# Mutations in a nanobody against a bacterial methylated-DNA--protein-cysteine methyltransferase

## Starting design

The target was a bacterial methylated-DNA--protein-cysteine methyltransferase, an enzyme that repairs alkylated DNA by moving the alkyl group onto one of its own cysteines. The sequence used may be one domain of the protein.

Target sequence: MKFLTTPDYVRFTTPLGPMLAAATDQGICGLWFDGQRHQPDMAAWKQAPQHPLLQQTADFMDAYFAGGKLAFTLPLDLAGGTPFQQAVWQALLQIPPGATTSYGALSHSLGRPSAVRAVAGAVGRNPVSVLVPCHRVLGMDGSLTGYAGGLERKTALLQLEGVRV

The binder was a nanobody, a single antibody domain that usually meets its target through three variable loops, CDR1 to CDR3.

Starting binder sequence: QVQLVESGGGSVQAGGSLRLSCAASGYIDSDGAIAWFRQAPGKGDERVAVIRLRGGSTNYADSVKGRFTISQDNAKNTVYLQMNSLKPEDTALYYCASLGVDEDLKPKLNWGQGTQVTVSS

In silico complex, binder last:
């Protein structure tokens, strides 16, 4: 994950632990649970608690954890990913709350049916947890398989969305 | 670790009311949420209502909006589901779940055993 400009960020609490949201001038470029795998080095980033887009993101997450069905319409900046990663993350955005898919089905939808391992790698490196819904991707047998934020969080997110796993 | 105990279920005629309680014991994450779910015979789980413990934000399934109210009593670590204008379609096992972190800041999802609600026509 490469950030072309230094992001601004904010921290906030959620029922599943503290989170950090990050933005560039192009949109939300990151959303991570504290201690999540693949979280980048933030040493040069600027804390911006009054940044309007970051506040809107924290507000959306509060409504999400209260069970709201609000559509997320805020801009995302996924340009830090490779072209392949960006294609995978864009495909994830098509999975609505309450629905799931498999790694194989996702690979087929991308025209890459033989690239399931590479697709799974890109899914796991999703920089915008929850909003880019990598938690909605399961194994073919319905198993959770993995989640960068941990399987307890993946279970909780799915159940909040009405999916029993 | 959190333990959740539901109470207040029972049988009631259509149009009646019931109040369910979800009593939480053990460590309670004040930044967490509690949700009510129901499972009708032969159907999957439906999330009925959610409350954020900090701030009290709530949300409801469309099927119960205007009839059910979720609330909390922070002093008693108890969340309530007031169910008014009950319909036979509301017949289900009702149970609560908590979302939060434990004392080690690890995320936990805990479930109660449930309380049966039966609504006769």

Residues are numbered sequentially along each chain, not by an antibody scheme. All structures here are models, and every effect on binding is a computed interface score, not a laboratory measurement. Whether any of these designs really binds is unknown.

In the starting model, the nanobody sat across two helical stretches of the target and the loops beside them. One stretch included the target's Asp59, Asp62, Ala63, Phe65 and Ala66; the other ran from Glu152 to Leu160. The target's Pro15 and Leu16 lay in a nearby loop.

CDR2 of the binder faced the first stretch. Its Arg52 formed a salt bridge with the target's Asp62 and also touched Pro15, Phe65 and Ala66. Val50 rested on Ala66 and Gly67, and Asn59 on Gly67 and Gly68. CDR3 covered the second stretch and the loop: Leu99 met Leu16 and Ala156, Leu109 met Thr155 and Ala156, Pro107 met Arg153, and the backbone of Gly100 hydrogen-bonded to the backbone of Pro15. In CDR1, Asp31 touched Thr13 and Ala33 touched Pro15.

The binder's framework contributed as well. Asp45 formed a salt bridge with the target's Arg164, Arg47 hydrogen-bonded to the backbone of Gly67 and Leu160, and Trp111 lay against Gln159.

Each mutant below was built from the best design so far and compared with it.

## 1. Ser57Arg

The mutation Ser57Arg, in CDR2, scored above the starting design and was carried forward. Ser57 had made only slight contact with the target's Asp62 and Ala66. Arg57 formed salt bridges with both Asp59 and Asp62 and lay along Asp62, Ala63 and Ala66. The likely reason is charge: a positive side chain was placed beside two negative ones. Small shifts appeared elsewhere. Leu99 gained contact with Pro15 and Pro107 with Leu16, while Ala33 lost Pro15 and Val50 lost Gly67.

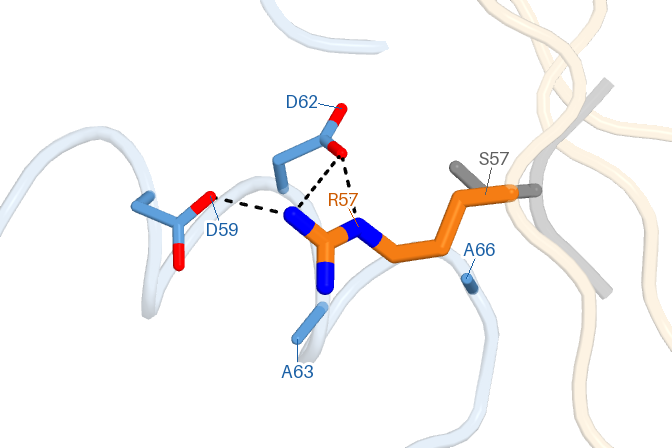
Close-up of Ser57Arg, with the old side chain in gray, the new one in orange and the target's Asp59, Asp62, Ala63 and Ala66 in blue. These views use one predicted model apiece and draw its polar contacts as dashes; only those that persist from model to model count as bonds in the text.

## 2. Leu109Ile

Leu109Ile, in CDR3, scored level with the best design so far, which stayed as it was. In that design Leu109 only grazed the target's Ala156 and Gln159. Ile109 sat more firmly against Thr155 and Ala156, yet the added contact brought no predicted gain. Leucine and isoleucine are equally large and both nonpolar, which may be why the exchange mattered so little.

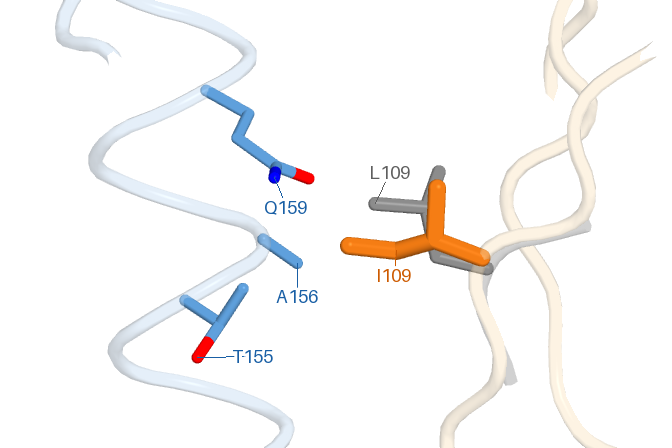
Close-up of Leu109Ile, with the target's Thr155, Ala156 and Gln159.

## 3. Gly55Ser

The mutant Gly55Ser, changed in CDR2, scored above the best design so far and replaced it, so Ser55 joined Arg57 in the design. Gly55 had made no steady contact with the target. Ser55 hydrogen-bonded to Asp62, the same acidic residue that Arg57 engaged. A small polar side chain probably suited this spot because it gave the target's charged group one more polar partner.

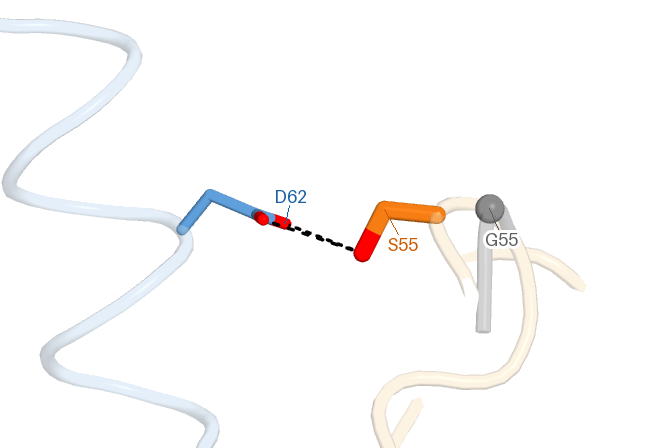
Close-up of Gly55Ser, with the target's Asp62.

## 4. Leu99Ala

With Leu99Ala, in CDR3, the score fell far below that of the best design so far, and the mutation was dropped. Leu99 had rested on the target's Pro15 and Leu16, a nonpolar patch of the loop. The mutant's modelled placement was too uncertain for its contacts to be read. Alanine is also nonpolar but much smaller, so the loss probably reflects missing bulk against that patch.

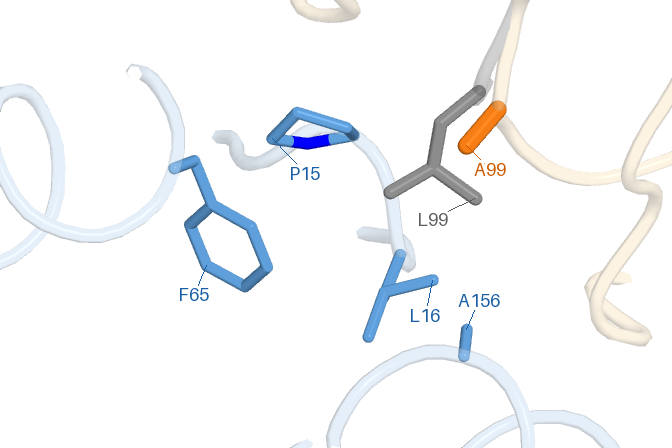
Close-up of Leu99Ala, the mutant laid onto the earlier design's pose, with the target's Pro15, Leu16, Phe65 and Ala156.

## 5. Leu109Phe

Leu109Phe scored below the best design so far and was not kept. Leu109 had made a light contact with the target's Gln159, whereas Phe109 lay against both Ala156 and Gln159. Other binder residues gained contacts too: Val50 reached Gly67 and Leu99 reached Phe65. The contacts therefore do not explain the lower score. They show only that a larger aromatic side chain here could touch more of the target and still be predicted to bind less well.

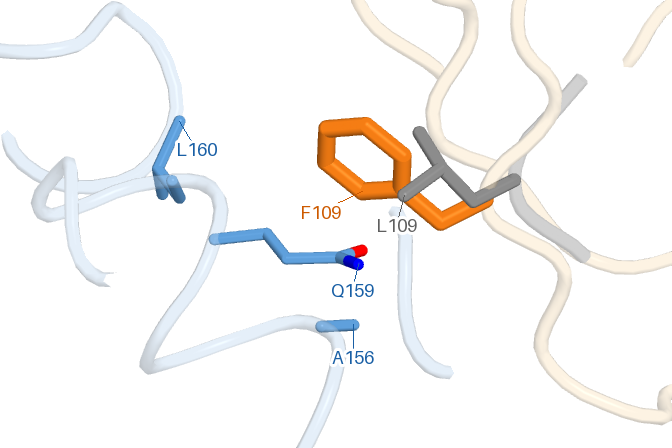
Close-up of Leu109Phe, with the target's Ala156, Gln159 and Leu160.

## 6. Gly100Leu

The mutation Gly100Leu, in CDR3, scored far below the best design so far and was discarded. Gly100 had come only lightly against the target's Pro15. The mutant gave no dependable model of the interface, so no new contacts can be described. Glycine has no side chain and leucine has a bulky one, so a likely cause is that this close approach to the loop left little room.

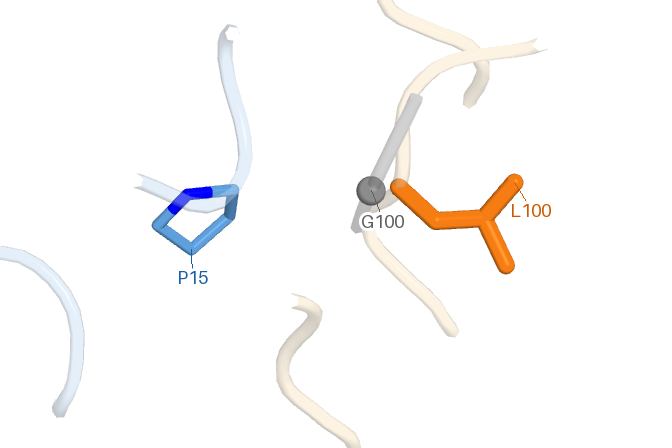
Close-up of Gly100Leu, with the target's Pro15.

## 7. Arg52Tyr

Arg52Tyr, in CDR2, scored far below the best design so far, and Arg52 was retained. That arginine had been busy: it formed a salt bridge with the target's Asp62, hydrogen-bonded to the same residue's backbone, and touched Pro15, Asp62, Phe65 and Ala66. Tyrosine is aromatic and uncharged, so it could not have kept the salt bridge. The mutant's pose was too uncertain to show what took its place, and the contacts alone do not settle which difference mattered.

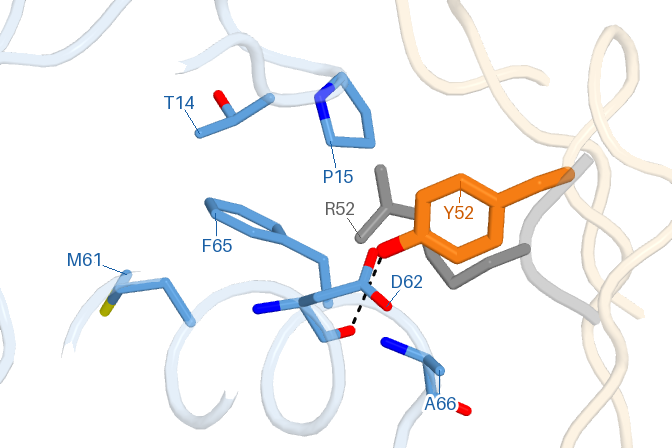
Close-up of Arg52Tyr, with the target's Thr14, Pro15, Met61, Asp62, Phe65 and Ala66.

## 8. Arg52Lys

At the same position, Arg52Lys also scored far below the best design so far and was not carried forward. Lysine keeps the positive charge that had paired with the target's Asp62, yet the model no longer settled on a trustworthy arrangement. Positive charge by itself was evidently not enough at position 52. With no reliable pose for the mutant, the contacts do not say what else was lost.

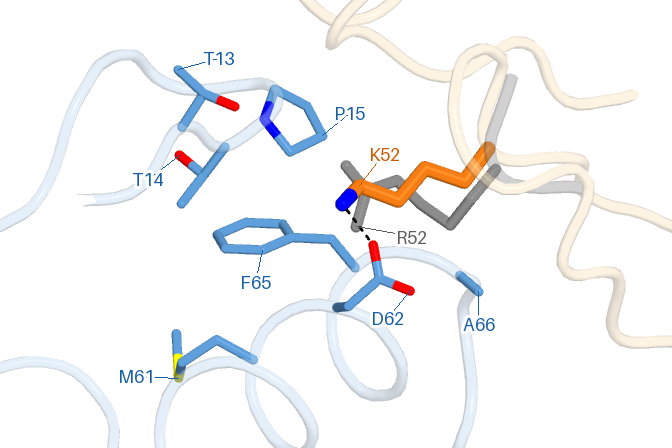
Close-up of Arg52Lys, with the target's Thr13, Thr14, Pro15, Met61, Asp62, Phe65 and Ala66.

## 9. Arg57Lys

Arg57Lys scored far below the best design so far, so Arg57 stayed. Arg57 had bridged the target's Asp59 and Asp62 while lying along Ala63 and Ala66. The lysine mutant had no clearly resolved interface. Because lysine carries the same charge, charge alone cannot account for the drop. Arginine's larger charged group, better able to engage two acids at once, is a plausible reason.

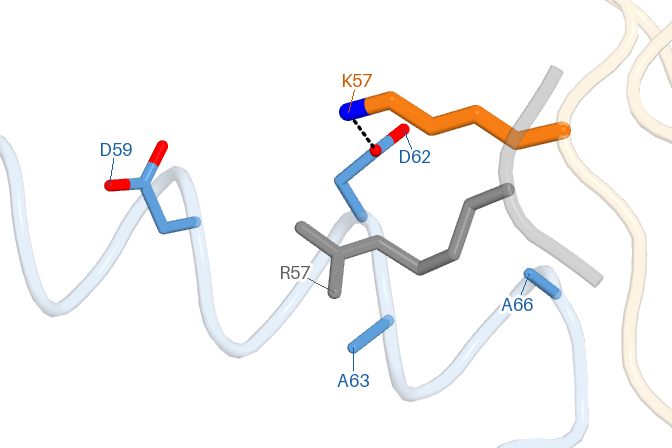
Close-up of Arg57Lys, with the target's Asp59, Asp62, Ala63 and Ala66.

## 10. Leu99Gln

The mutant Leu99Gln scored far below the best design so far and was set aside. Leu99 had covered the target's Pro15 and Leu16. Glutamine is not much different in size from leucine but is polar, and its pose could not be modelled with confidence. The probable problem was polarity: glutamine offered a poor match to a nonpolar patch.

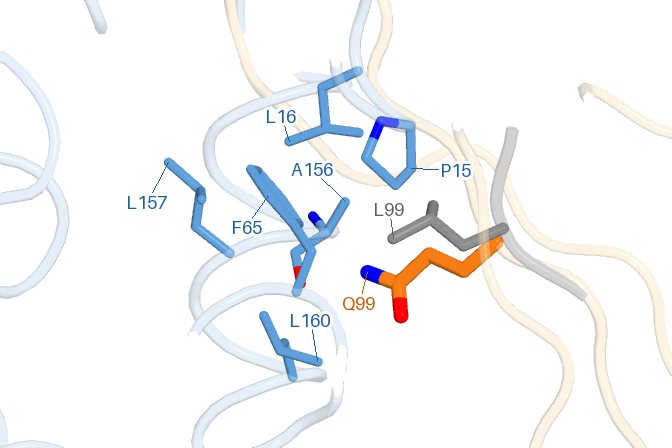
Close-up of Leu99Gln, the mutant laid onto the earlier design's pose, with the target's Pro15, Leu16, Phe65, Ala156, Leu157 and Leu160.

## 11. Leu109Gly

Leu109Gly scored far below the best design so far, and Leu109 was kept. The mutation removed the whole side chain, and the resulting placement was too doubtful to interpret. Yet Leu109 had made only a light contact with the target's Gln159. So small a contact does not explain so large a predicted loss, and the cause remains open.

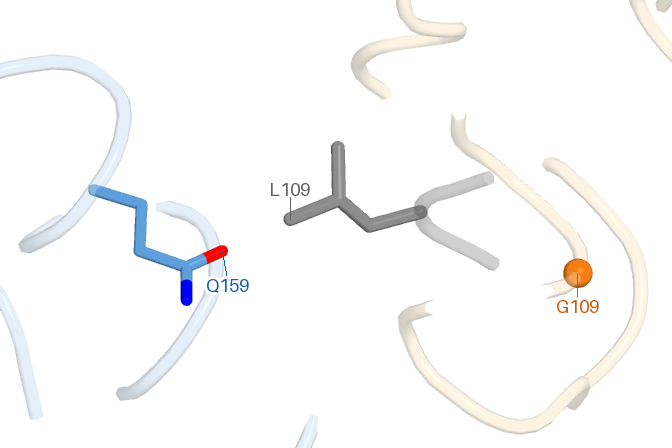
Close-up of Leu109Gly, the mutant laid onto the earlier design's pose, with the target's Gln159.

## 12. Ser55Ala

Ser55Ala scored below the best design so far and was rejected. Ser55 had hydrogen-bonded to the target's Asp62; Ala55 only brushed against it. Since serine and alanine differ by a single hydroxyl group, the lost hydrogen bond is the likely reason. The result agrees with the earlier gain from Gly55Ser.

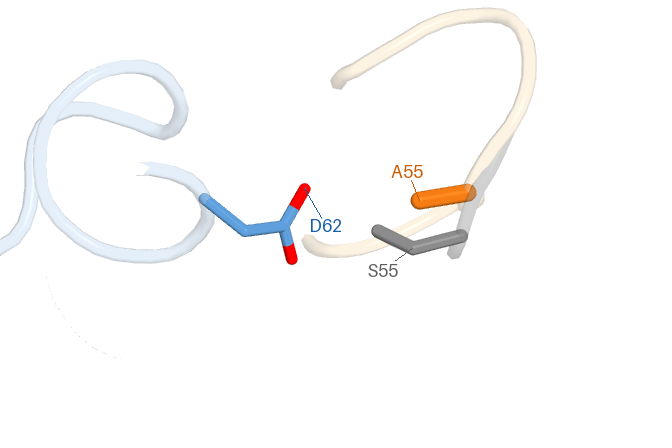
Close-up of Ser55Ala, with the target's Asp62.

## 13. Arg57Ser

Arg57Ser, which restored the starting residue, scored far below the best design so far and was not adopted. Arg57 had formed salt bridges with the target's Asp59 and Asp62 and touched Asp62, Ala63 and Ala66. Ser57 kept only a hydrogen bond to Asp62. Elsewhere, Arg52 lost its hydrogen bond to the backbone of Asp62. The loss of positive charge beside two acids probably weighed most, in line with the gain when Arg57 was introduced.

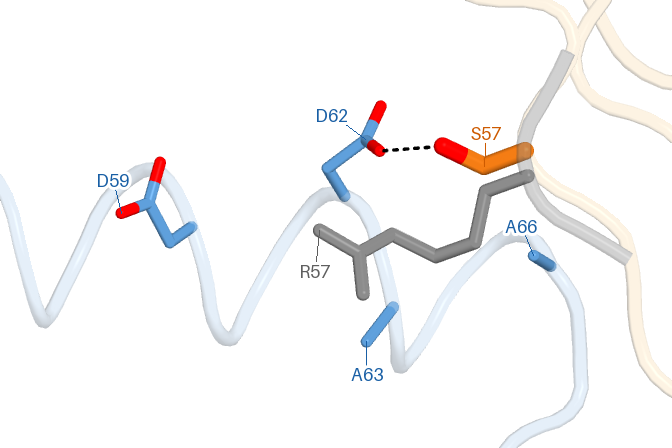
Close-up of Arg57Ser, with the target's Asp59, Asp62, Ala63 and Ala66.

## 14. Pro107Ala

The CDR3 mutation Pro107Ala scored below the best design so far and went no further. Pro107 had touched the target's Leu16 and Arg153, bridging the loop and the second helical stretch. Ala107 still met Leu16 but no longer reached Arg153. Its smaller side chain probably covered too little of the surface.

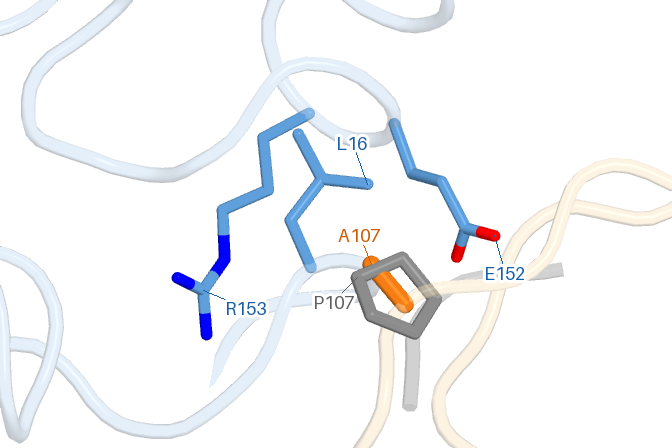
Close-up of Pro107Ala, with the target's Leu16, Glu152 and Arg153.

## 15. Val101Trp

Val101Trp, also in CDR3, scored far below the best design so far, which remained unchanged. Val101 had sat against the target's Leu16. Tryptophan is nonpolar enough for such a neighbor but far larger, and the mutant yielded no reliable pose. A likely explanation is that the space beside Leu16 could not take so much bulk.

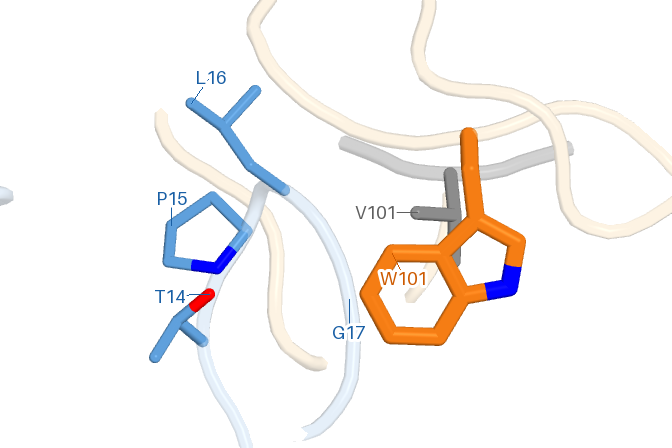
Close-up of Val101Trp, with the target's Thr14, Pro15, Leu16 and Gly17.

## 16. Arg52Val

Arg52Val scored above the best design so far and was carried forward alongside Arg57 and Ser55. Val52 gave up the salt bridge with the target's Asp62, the hydrogen bond to its backbone and the contact with Pro15, but it stayed against Phe65 and Ala66. Other binder residues gained contacts: Ala33 with Pro15, Asn59 with Ala66, and Pro107 with Glu152. A compact nonpolar side chain may simply have suited Phe65 and Ala66 better than a long charged one, while Arg57 and Ser55 were still there to engage Asp62.

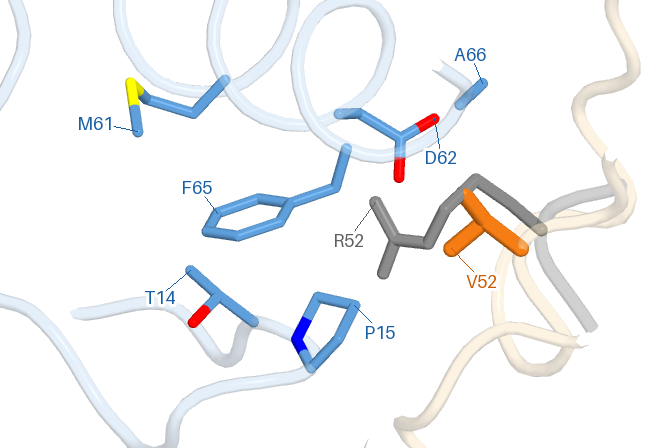
Close-up of Arg52Val, with the target's Thr14, Pro15, Met61, Asp62, Phe65 and Ala66.

## 17. Leu99Val

Leu99Val scored below the best design so far, and Leu99 was retained. Val99 still met the target's Leu16 but lost Pro15. Leu109 gained contact with Ala156, which did not make up the difference. Valine is nonpolar but smaller than leucine, so it probably filled the patch less completely.

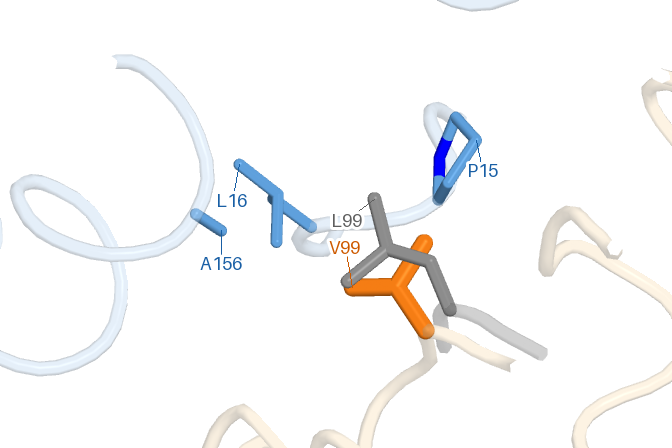
Close-up of Leu99Val, with the target's Pro15, Leu16 and Ala156.

## 18. Leu99Ala

Leu99Ala, now tested alongside Val52, again scored far below the best design so far and was not kept. Leu99 had been touching the target's Pro15 and Leu16, and the alanine mutant once more lacked a pose firm enough to read. The same outcome in both backgrounds supports the inference that alanine is too small for this position.

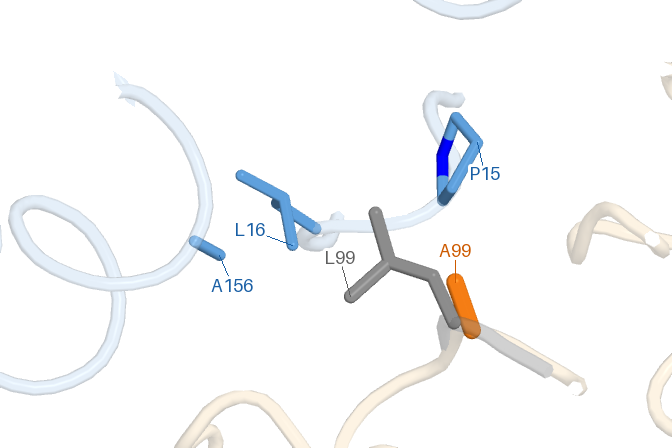
Close-up of Leu99Ala, with the target's Pro15, Leu16 and Ala156.

## Final design

The best design overall was the Arg52Val mutant, which carried Ser57Arg + Gly55Ser + Arg52Val relative to the start.

Final binder sequence: QVQLVESGGGSVQAGGSLRLSCAASGYIDSDGAIAWFRQAPGKGDERVAVIVLRSGRTNYADSVKGRFTISQDNAKNTVYLQMNSLKPEDTALYYCASLGVDEDLKPKLNWGQGTQVTVSS

It scored far above the starting design, although its modelled interface was only moderately certain. Arg57 bridged the target's Asp59 and Asp62, Ser55 hydrogen-bonded to Asp62, and Val52 rested on Phe65 and Ala66. Leu99, Val101 and Pro107 covered the loop at Leu16, with Leu99 also touching Pro15 and Pro107 reaching Glu152 and Arg153. Arg54 hydrogen-bonded to Thr13. The starting contacts of Asp45 with Arg164 and of Trp111 with Gln159 were no longer present.

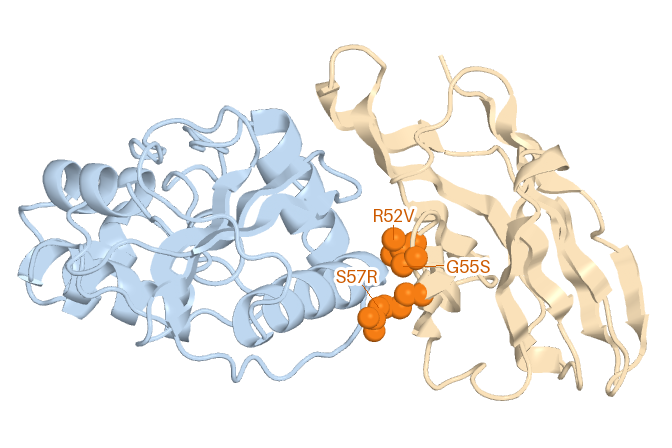
The whole final complex, with the target in pale blue, the binder in pale orange and the side chains that differ from the start shown as orange spheres.

## What this target wants from a binder

The predictions favor a CDR2 that answers the target's acidic pair, Asp59 and Asp62, with arginine at position 57. Both serine and lysine scored far lower there, so positive charge appears necessary but not sufficient. At position 55 they favor a small side chain that can hydrogen-bond to Asp62: serine scored above both glycine and alanine.

Position 52 faces Phe65 and Ala66, and valine did best there. Tyrosine and lysine both scored far below arginine, and arginine scored below valine. The salt bridge to Asp62 was therefore dispensable at this position, at least with Arg57 and Ser55 in place. Whether valine would help without them was not tested.

In CDR3, position 99 calls for a nonpolar side chain of leucine's size against Pro15 and Leu16. Valine fell short, and alanine and glutamine fell much further. Proline at 107 was preferred to alanine. Large side chains are best avoided at positions 100 and 101, where leucine and tryptophan, respectively, brought large predicted losses.

Position 109 is less well understood. Leucine and isoleucine scored alike, phenylalanine was worse and glycine far worse, which favors a mid-sized nonpolar residue, though the contacts do not show why. The broader lesson is that more contacts did not reliably mean a better score: a side chain had to match its neighbors on the target in charge, polarity and size.